The starting design was an antibody Fv set against a largely helical carboxymuconolactone decarboxylase-like protein from unclassified Betaproteobacteria. All structures here were computed, and the outcomes reflect predicted interface quality, not measured affinity.

Target: MEYEERIKRGYDICNQLGRHTSEHQRELYPELHALTIGHLFGDIWSRPHLSLREREMITLATNIALARPVGNHSHYRSAMKLGISKEQIMELIIQVGHYAGWPTIALAARQFAEVLKEDAEQDKGPSSYR

Starting Fv, numbered sequentially along each chain: VH: EVQLVESGGGLVQPKGSLKLSCAASGFRDDDSSLNWVRQAPGKGLEWVARIFDLEDSYVTYYADSVKDRFTISRDDSQSMLYLQMNNLKTEDTAMYYCVRGTFAYWGQGTSVTVSS VL: DIQMTQSPASLSASVGETVTITCRASGNIKLYVAWFQQKQGKSPQLLVYNAFSLADGVPSRFSGSGSGTQYSLKINSLQPEDFGSYYCQHDFKIPYTFGGGTKLEIK

Predicted starting complex, target first:
Amino acid sequence: MEYEERIKRGYDICNQLGRHTSEHQRELYPELHALTIGHLFGDIWSRPHLSLREREMITLATNIALARPVGNHSHYRSAMKLGISKEQIMELIIQVGHYAGWPTIALAARQFAEVLKEDAEQDKGPSSYR
Amino acid sequence: EVQLVESGGGLVQPKGSLKLSCAASGFRDDDSSLNWVRQAPGKGLEWVARIFDLEDSYVTYYADSVKDRFTISRDDSQSMLYLQMNNLKTEDTAMYYCVRGTFAYWGQGTSVTVSS
Amino acid sequence: DIQMTQSPASLSASVGETVTITCRASGNIKLYVAWFQQKQGKSPQLLVYNAFSLADGVPSRFSGSGSGTQYSLKINSLQPEDFGSYYCQHDFKIPYTFGGGTKLEIK
Repeated sequence: MEYEERIKRGYDICNQLGRHTSEHQRELYPELHALTIGHLFGDIWSRPHLSLREREMITLATNIALARPVGNHSHYRSAMKLGISKEQIMELIIQVGHYAGWPTIALAARQFAEVLKEDAEQDKGPSSYR
Repeated sequence: EVQLVESGGGLVQPKGSLKLSCAASGFRDDDSSLNWVRQAPGKGLEWVARIFDLEDSYVTYYADSVKDRFTISRDDSQSMLYLQMNNLKTEDTAMYYCVRGTFAYWGQGTSVTVSS
Repeated sequence: DIQMTQSPASLSASVGETVTITCRASGNIKLYVAWFQQKQGKSPQLLVYNAFSLADGVPSRFSGSGSGTQYSLKINSLQPEDFGSYYCQHDFKIPYTFGGGTKLEIK
């Protein structure tokens, strides 16, 4: 598959998820940025048999189970953009935490609460088109 | 409502100094890079400098034409961007724009004239 | 350093016409292209980023295309508010450079 088509498809997927890439990744690590857009989103997230919703739930579950300290805020927002309810996200946290351990529940719940608080207080500033 | 407002421009003699400021409002956070871009009268656009955010330790980059003469800095607590311009030359005469992110938002500009 | 060669430098067209402005980069810039509109006396405004994505609020009559070293901005069905100057820019790697501009004038 040609590079340009993979990148274009990757950005289309990112737009559907309401996601942007990091400015520093784009500037400092352009090859990693190209893999993120073209391969992760363009080749993997675009694959058949699982919907974007299903892929987002799997991604959240993986990051929660591994207690990732970063990266989940955008995935919670993407999940809600894809129509996954706040209640469904809480059920996902509960389900995963009972197999991955209580500290992962606490971290995930705090991260999700931060997203909800930020969204409720004000609309976020405009995108920098990253 | 987002705004970028530049100030500090004016008339200055060659080898003089000037400090530009840019006040940002309406942006939620400080997680974006900031740039200066300039436009000489009747000419095109020229990127001048960029400063990244706290996550990247405020790393700075400069166009070769201004390197070692200009210093970009920011104060996130006051939502301010600065450009310290030293050893000014006539070719630095331009409108200077404050630009946020990957060039998504532009201020109205502040005019700098370097003339003897 | 990557240079952007923009053409044409000047273009006259009537309301309702379709125009295309092109930029050629001196090296492959891998879709890291933006297009800006600047009306006289005003600051530039982003139209297109990542070669093909429209900025918020930009009418769908604007479109970007291209790959590798060759990129274009197309404006369908020109409106009176579309006259002004247009610039392409790469943001692939430092230094970021702009095309020389295209002045779009009413015929």

Heavy CDR-H1 and CDR-H2 met target Glu23, His24 and Glu27, while light Asp91 formed a salt bridge with target Arg26. Light CDR-L1 and CDR-L2 lay along the target helix spanning Tyr3 to Tyr11, and both chains touched the tail around target Pro126 and Tyr129.

## Design 1: heavy 105

Heavy tyrosine 105, which rested on target Pro126, was changed to glutamate. The swap was predicted to be tolerated, leaving the incumbent in place. Glutamate only grazed the proline, suggesting that this tail contact contributed little.

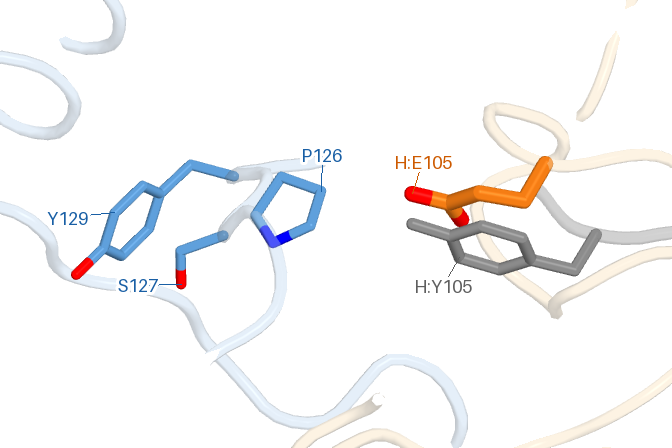
Heavy tyrosine 105 to glutamate near target Pro126 and Tyr129, with the old side chain gray, the new orange and target residues blue. Here and below, any dashes link polar atoms that lie close in one sampled model; only those that persist from model to model count as bonds in the text.

## Design 2: heavy 33 and 101

Heavy serine 33 went to lysine and heavy glycine 101 to leucine. The serine had hydrogen-bonded to target Glu23, and the glycine had brushed Glu23 and Ser128. The pair was predicted to be damaging and was dropped. No reliable pose emerged. Larger side chains may have crowded Glu23, though neither swap was tested alone.

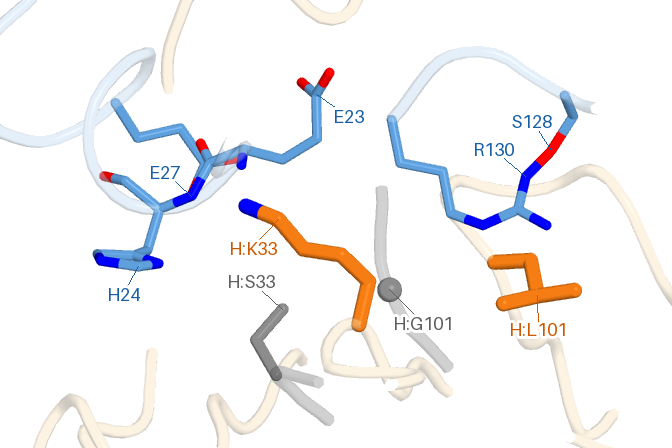
Heavy serine 33 to lysine and glycine 101 to leucine near target Glu23, His24 and Ser128.

## Design 3: light 31 and 53

This design combined light leucine 31 to histidine with light serine 53 to glutamate. Leucine had packed against target Glu4 and Ile7, while serine had skimmed Asn15. Predicted to be strongly advantageous, the pair became the incumbent.

Histidine hydrogen-bonded to target Tyr3 and Tyr11 and packed against Tyr3, Ile7 and Ala34, whereas glutamate scarcely reached Lys8. A ring that both packs and hydrogen-bonds plausibly suited this tyrosine-lined patch, but the swaps' contributions were not separated.

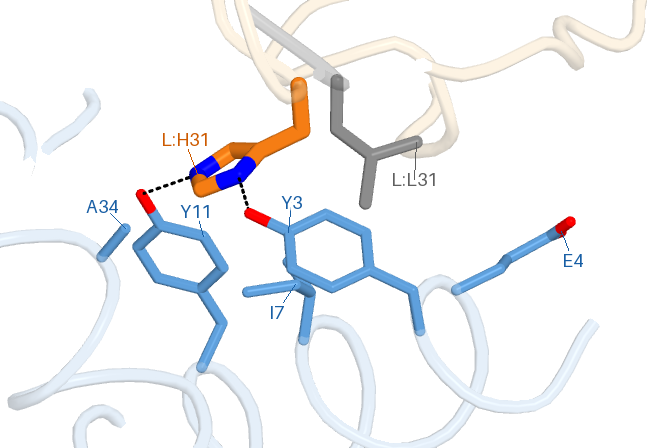
Light leucine 31 to histidine beside target Tyr3, Ile7, Tyr11 and Ala34.

## Design 4: light 96

Light tyrosine 96, which packed against and hydrogen-bonded to target Glu27, became asparagine. This was predicted to be tolerated, and the incumbent stayed. Asparagine kept the hydrogen bond, so the ring's packing appeared dispensable.

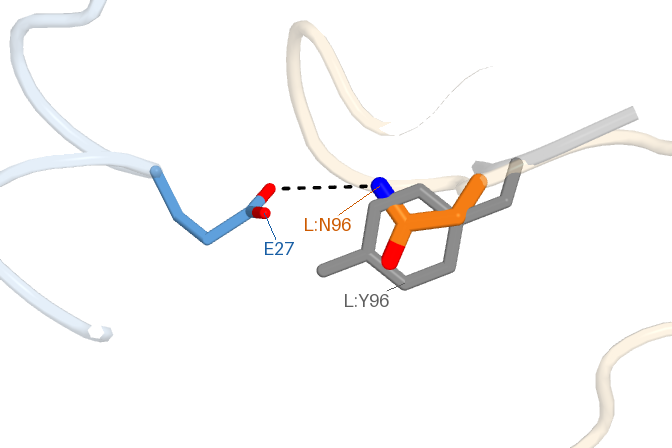
Light tyrosine 96 to asparagine beside target Glu27.

## Design 5: heavy 32 and light 96

Heavy serine 32 to glycine accompanied light tyrosine 96 to tryptophan. The old residues had hydrogen-bonded to target Glu23 and Glu27, respectively. Together the swaps were predicted to be damaging and were discarded.

Tryptophan still bonded to Glu27, but glycine lost the Glu23 bond, and CDR-H2 lost bonds to target Ser22 and His24. Either the missing hydroxyl or the bulkier ring could have shifted the fit.

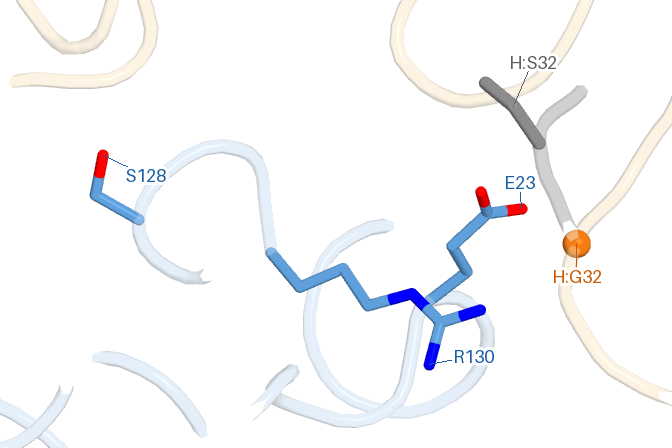
Heavy serine 32 to glycine near target Glu23, Ser128 and Arg130.

## Design 6: light 50

Light asparagine 50, packed against and hydrogen-bonded to target Tyr11, was swapped to serine. The change was predicted to be tolerated but was not kept. Serine preserved both interactions, perhaps offsetting light His31's lost bond to Tyr11.

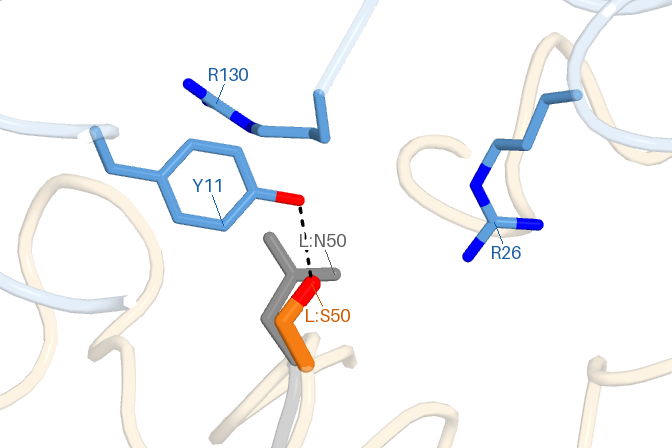
Light asparagine 50 to serine near target Tyr11, Arg26 and Arg130.

## Design 7: heavy 102

Heavy threonine 102 to tyrosine altered a CDR-H3 residue that had only brushed target Glu23, Arg26 and Tyr129. It was predicted to be advantageous and joined the incumbent.

Tyrosine packed against Glu23 and Arg26 and hydrogen-bonded to the Glu23 backbone. Its longer, hydroxyl-tipped side chain probably filled space that threonine could not reach.

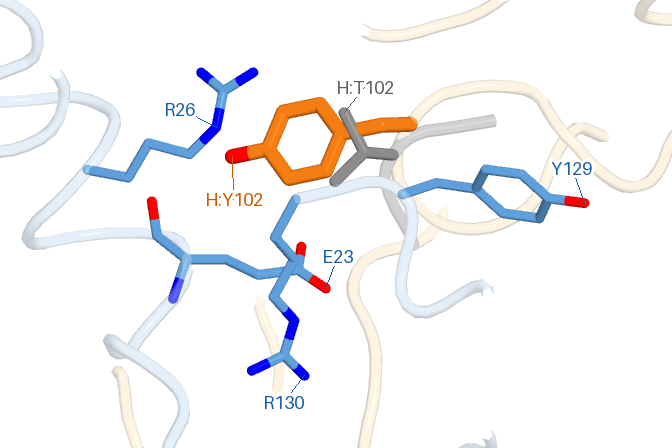
Heavy threonine 102 to tyrosine beside target Glu23, Arg26, Tyr129 and Arg130.

## Design 8: heavy 28

Heavy arginine 28, which had no consistent target contact, became leucine. The swap was predicted to be tolerated, and the incumbent remained. Leucine made no lasting contact either, as expected of a peripheral position.

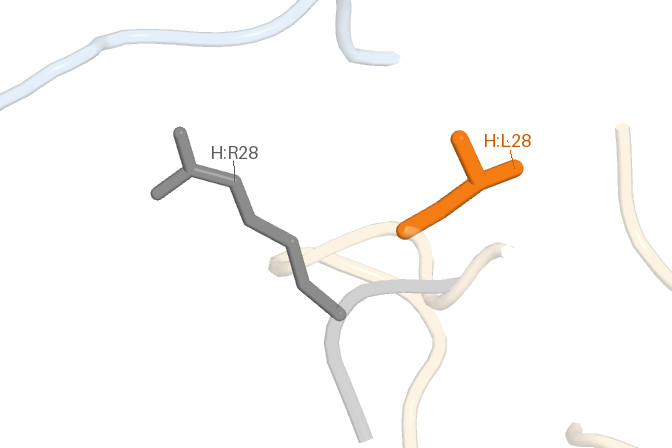
Heavy arginine 28 to leucine, with the old binder overlaid on the new pose and no target residue close enough to draw.

## Design 9: light 52 and 94

Light phenylalanine 52 went to aspartate and light isoleucine 94 to leucine. Phenylalanine had covered target Tyr3, Glu4, Ile7 and Lys8, while isoleucine had packed against Glu27 and bonded to it through its backbone. The combination was predicted to be severely damaging and was abandoned.

The model found no dependable pose. Replacing a broad ring with a small acid beside Ile7 and Glu4 seemed the likelier cause, although leucine could not be excluded.

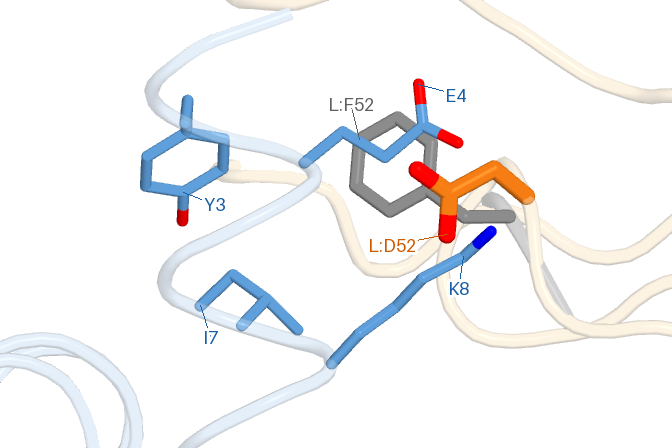
Light phenylalanine 52 to aspartate, overlaid on the earlier design's pose, near target Tyr3, Glu4, Ile7 and Lys8.

## Design 10: heavy 52 and light 32

Heavy phenylalanine 52 to tyrosine was paired with light tyrosine 32 to phenylalanine. The former had rested on target Glu23, His24 and Glu27. The latter had packed against Arg26, Pro30, His33 and Ala34, hydrogen-bonding to His33 and the Pro30 and Ala34 backbones. This design was predicted to be damaging and was set aside.

Both rings kept their packing. Heavy Tyr52 added a bond to Glu27, but light Phe32 lost its hydrogen bonds, possibly leaving polar target groups unpartnered.

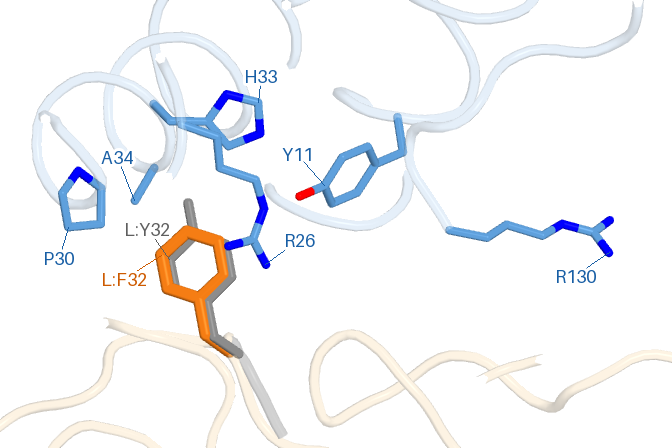
Light tyrosine 32 to phenylalanine beside target Arg26, Pro30, His33 and Ala34.

## Design 11: heavy 52

Heavy phenylalanine 52 to tyrosine was next tried alone, at the same contact with target Glu23, His24 and Glu27. It was predicted to be tolerated, without displacing the incumbent. The added Glu27 bond brought no net gain, which implicated light Tyr32's missing hydroxyl in the preceding loss.

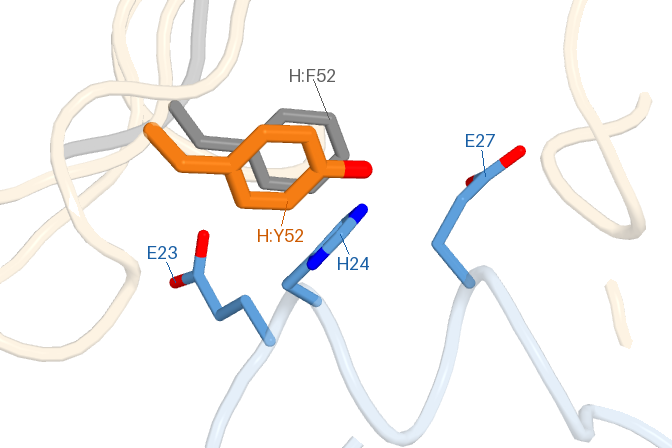
Heavy phenylalanine 52 to tyrosine beside target Glu23, His24 and Glu27.

## Design 12: light 50

Light asparagine 50 to serine was repeated on the current incumbent, where asparagine packed against target Tyr11 without a hydrogen bond. This time it was predicted to be damaging and was rejected.

Serine both packed against and bonded to Tyr11, so the contacts did not explain the decline. The incumbent had gained heavy Tyr102 since design 6, suggesting that context mattered.

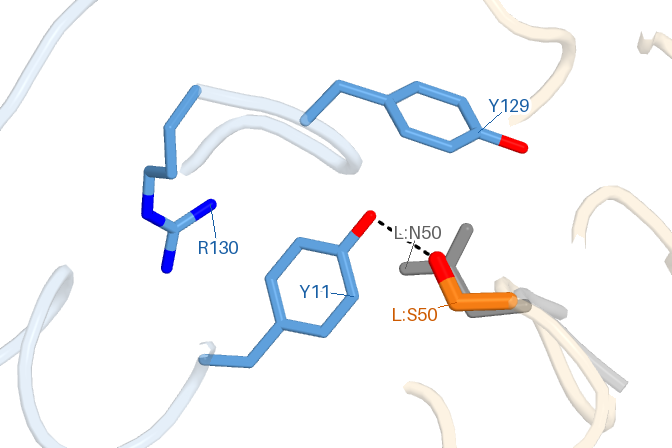
Light asparagine 50 to serine near target Tyr11, Tyr129 and Arg130.

## Design 13: light 52 and 56

Light phenylalanine 52 to tryptophan came with light aspartate 56 to asparagine. Phenylalanine had lain across target Tyr3, Glu4, Ile7 and Lys8, and aspartate had grazed Tyr129. The pair was predicted to be advantageous and was carried forward.

Tryptophan covered the same residues, while asparagine made no persistent contact. The larger ring may have buried more of the helix, but removing aspartate's charge could also have helped.

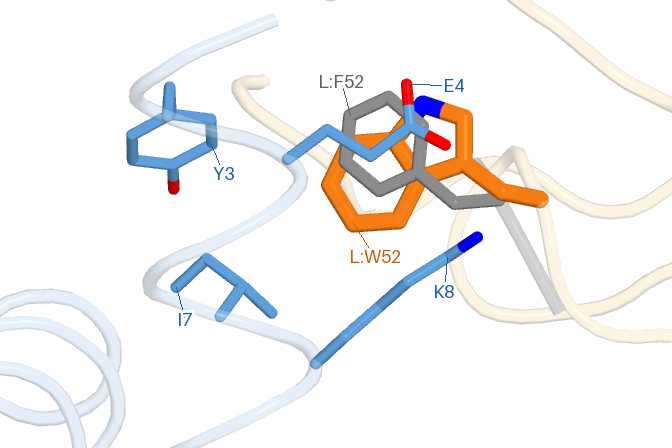
Light phenylalanine 52 to tryptophan against target Tyr3, Glu4, Ile7 and Lys8.

## Design 14: heavy 104 and light 30

Heavy alanine 104 became aspartate and light lysine 30 became leucine. Alanine had no stable target contact, while lysine packed against target Tyr3, Glu31 and Ala34. The swaps were predicted to be tolerated, so the incumbent stood. Aspartate made no regular contact and leucine kept only Glu31, suggesting that lysine's wider reach was not essential.

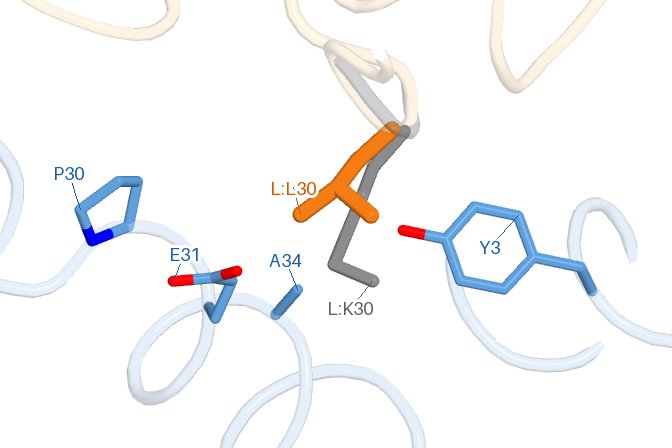
Light lysine 30 to leucine near target Tyr3, Pro30, Glu31 and Ala34.

## What the predictions favored

Design 13 was the overall best, carrying heavy Tyr102 and light His31, Trp52, Glu53 and Asn56. It was predicted to be far better than the start, with moderate confidence in its interface.

Final Fv: VH: EVQLVESGGGLVQPKGSLKLSCAASGFRDDDSSLNWVRQAPGKGLEWVARIFDLEDSYVTYYADSVKDRFTISRDDSQSMLYLQMNNLKTEDTAMYYCVRGYFAYWGQGTSVTVSS VL: DIQMTQSPASLSASVGETVTITCRASGNIKHYVAWFQQKQGKSPQLLVYNAWELANGVPSRFSGSGSGTQYSLKINSLQPEDFGSYYCQHDFKIPYTFGGGTKLEIK

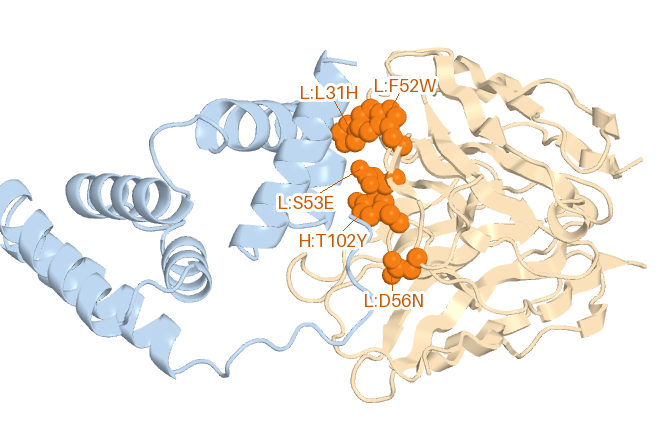
The final complex, with the target pale blue, the binder pale orange and side chains that differ from the start as orange spheres.

The predictions favored aromatic rings against the target's helices. Along target Tyr3 to Tyr11, that meant a hydrogen-bonding ring at light 31 and a broad one at light 52. Around target Glu23 to Ala34, it meant tyrosines at heavy 102 and light 32, whose hydroxyls could reach the backbone. Supporting contacts came from heavy Ser32 and Ser33 at target Glu23, light Asp91 at Arg26 and a hydrogen-bond donor at light 96 facing Glu27. Heavy 28, 104 and 105 appeared permissive.

The changes to avoid were removing light Tyr32's hydroxyl and shortening light Asn50 alongside heavy Tyr102. On evidence from paired swaps only, the predictions also argued against an acid at light 52, added bulk at heavy 33 and 101, and heavy Gly32 combined with light Trp96.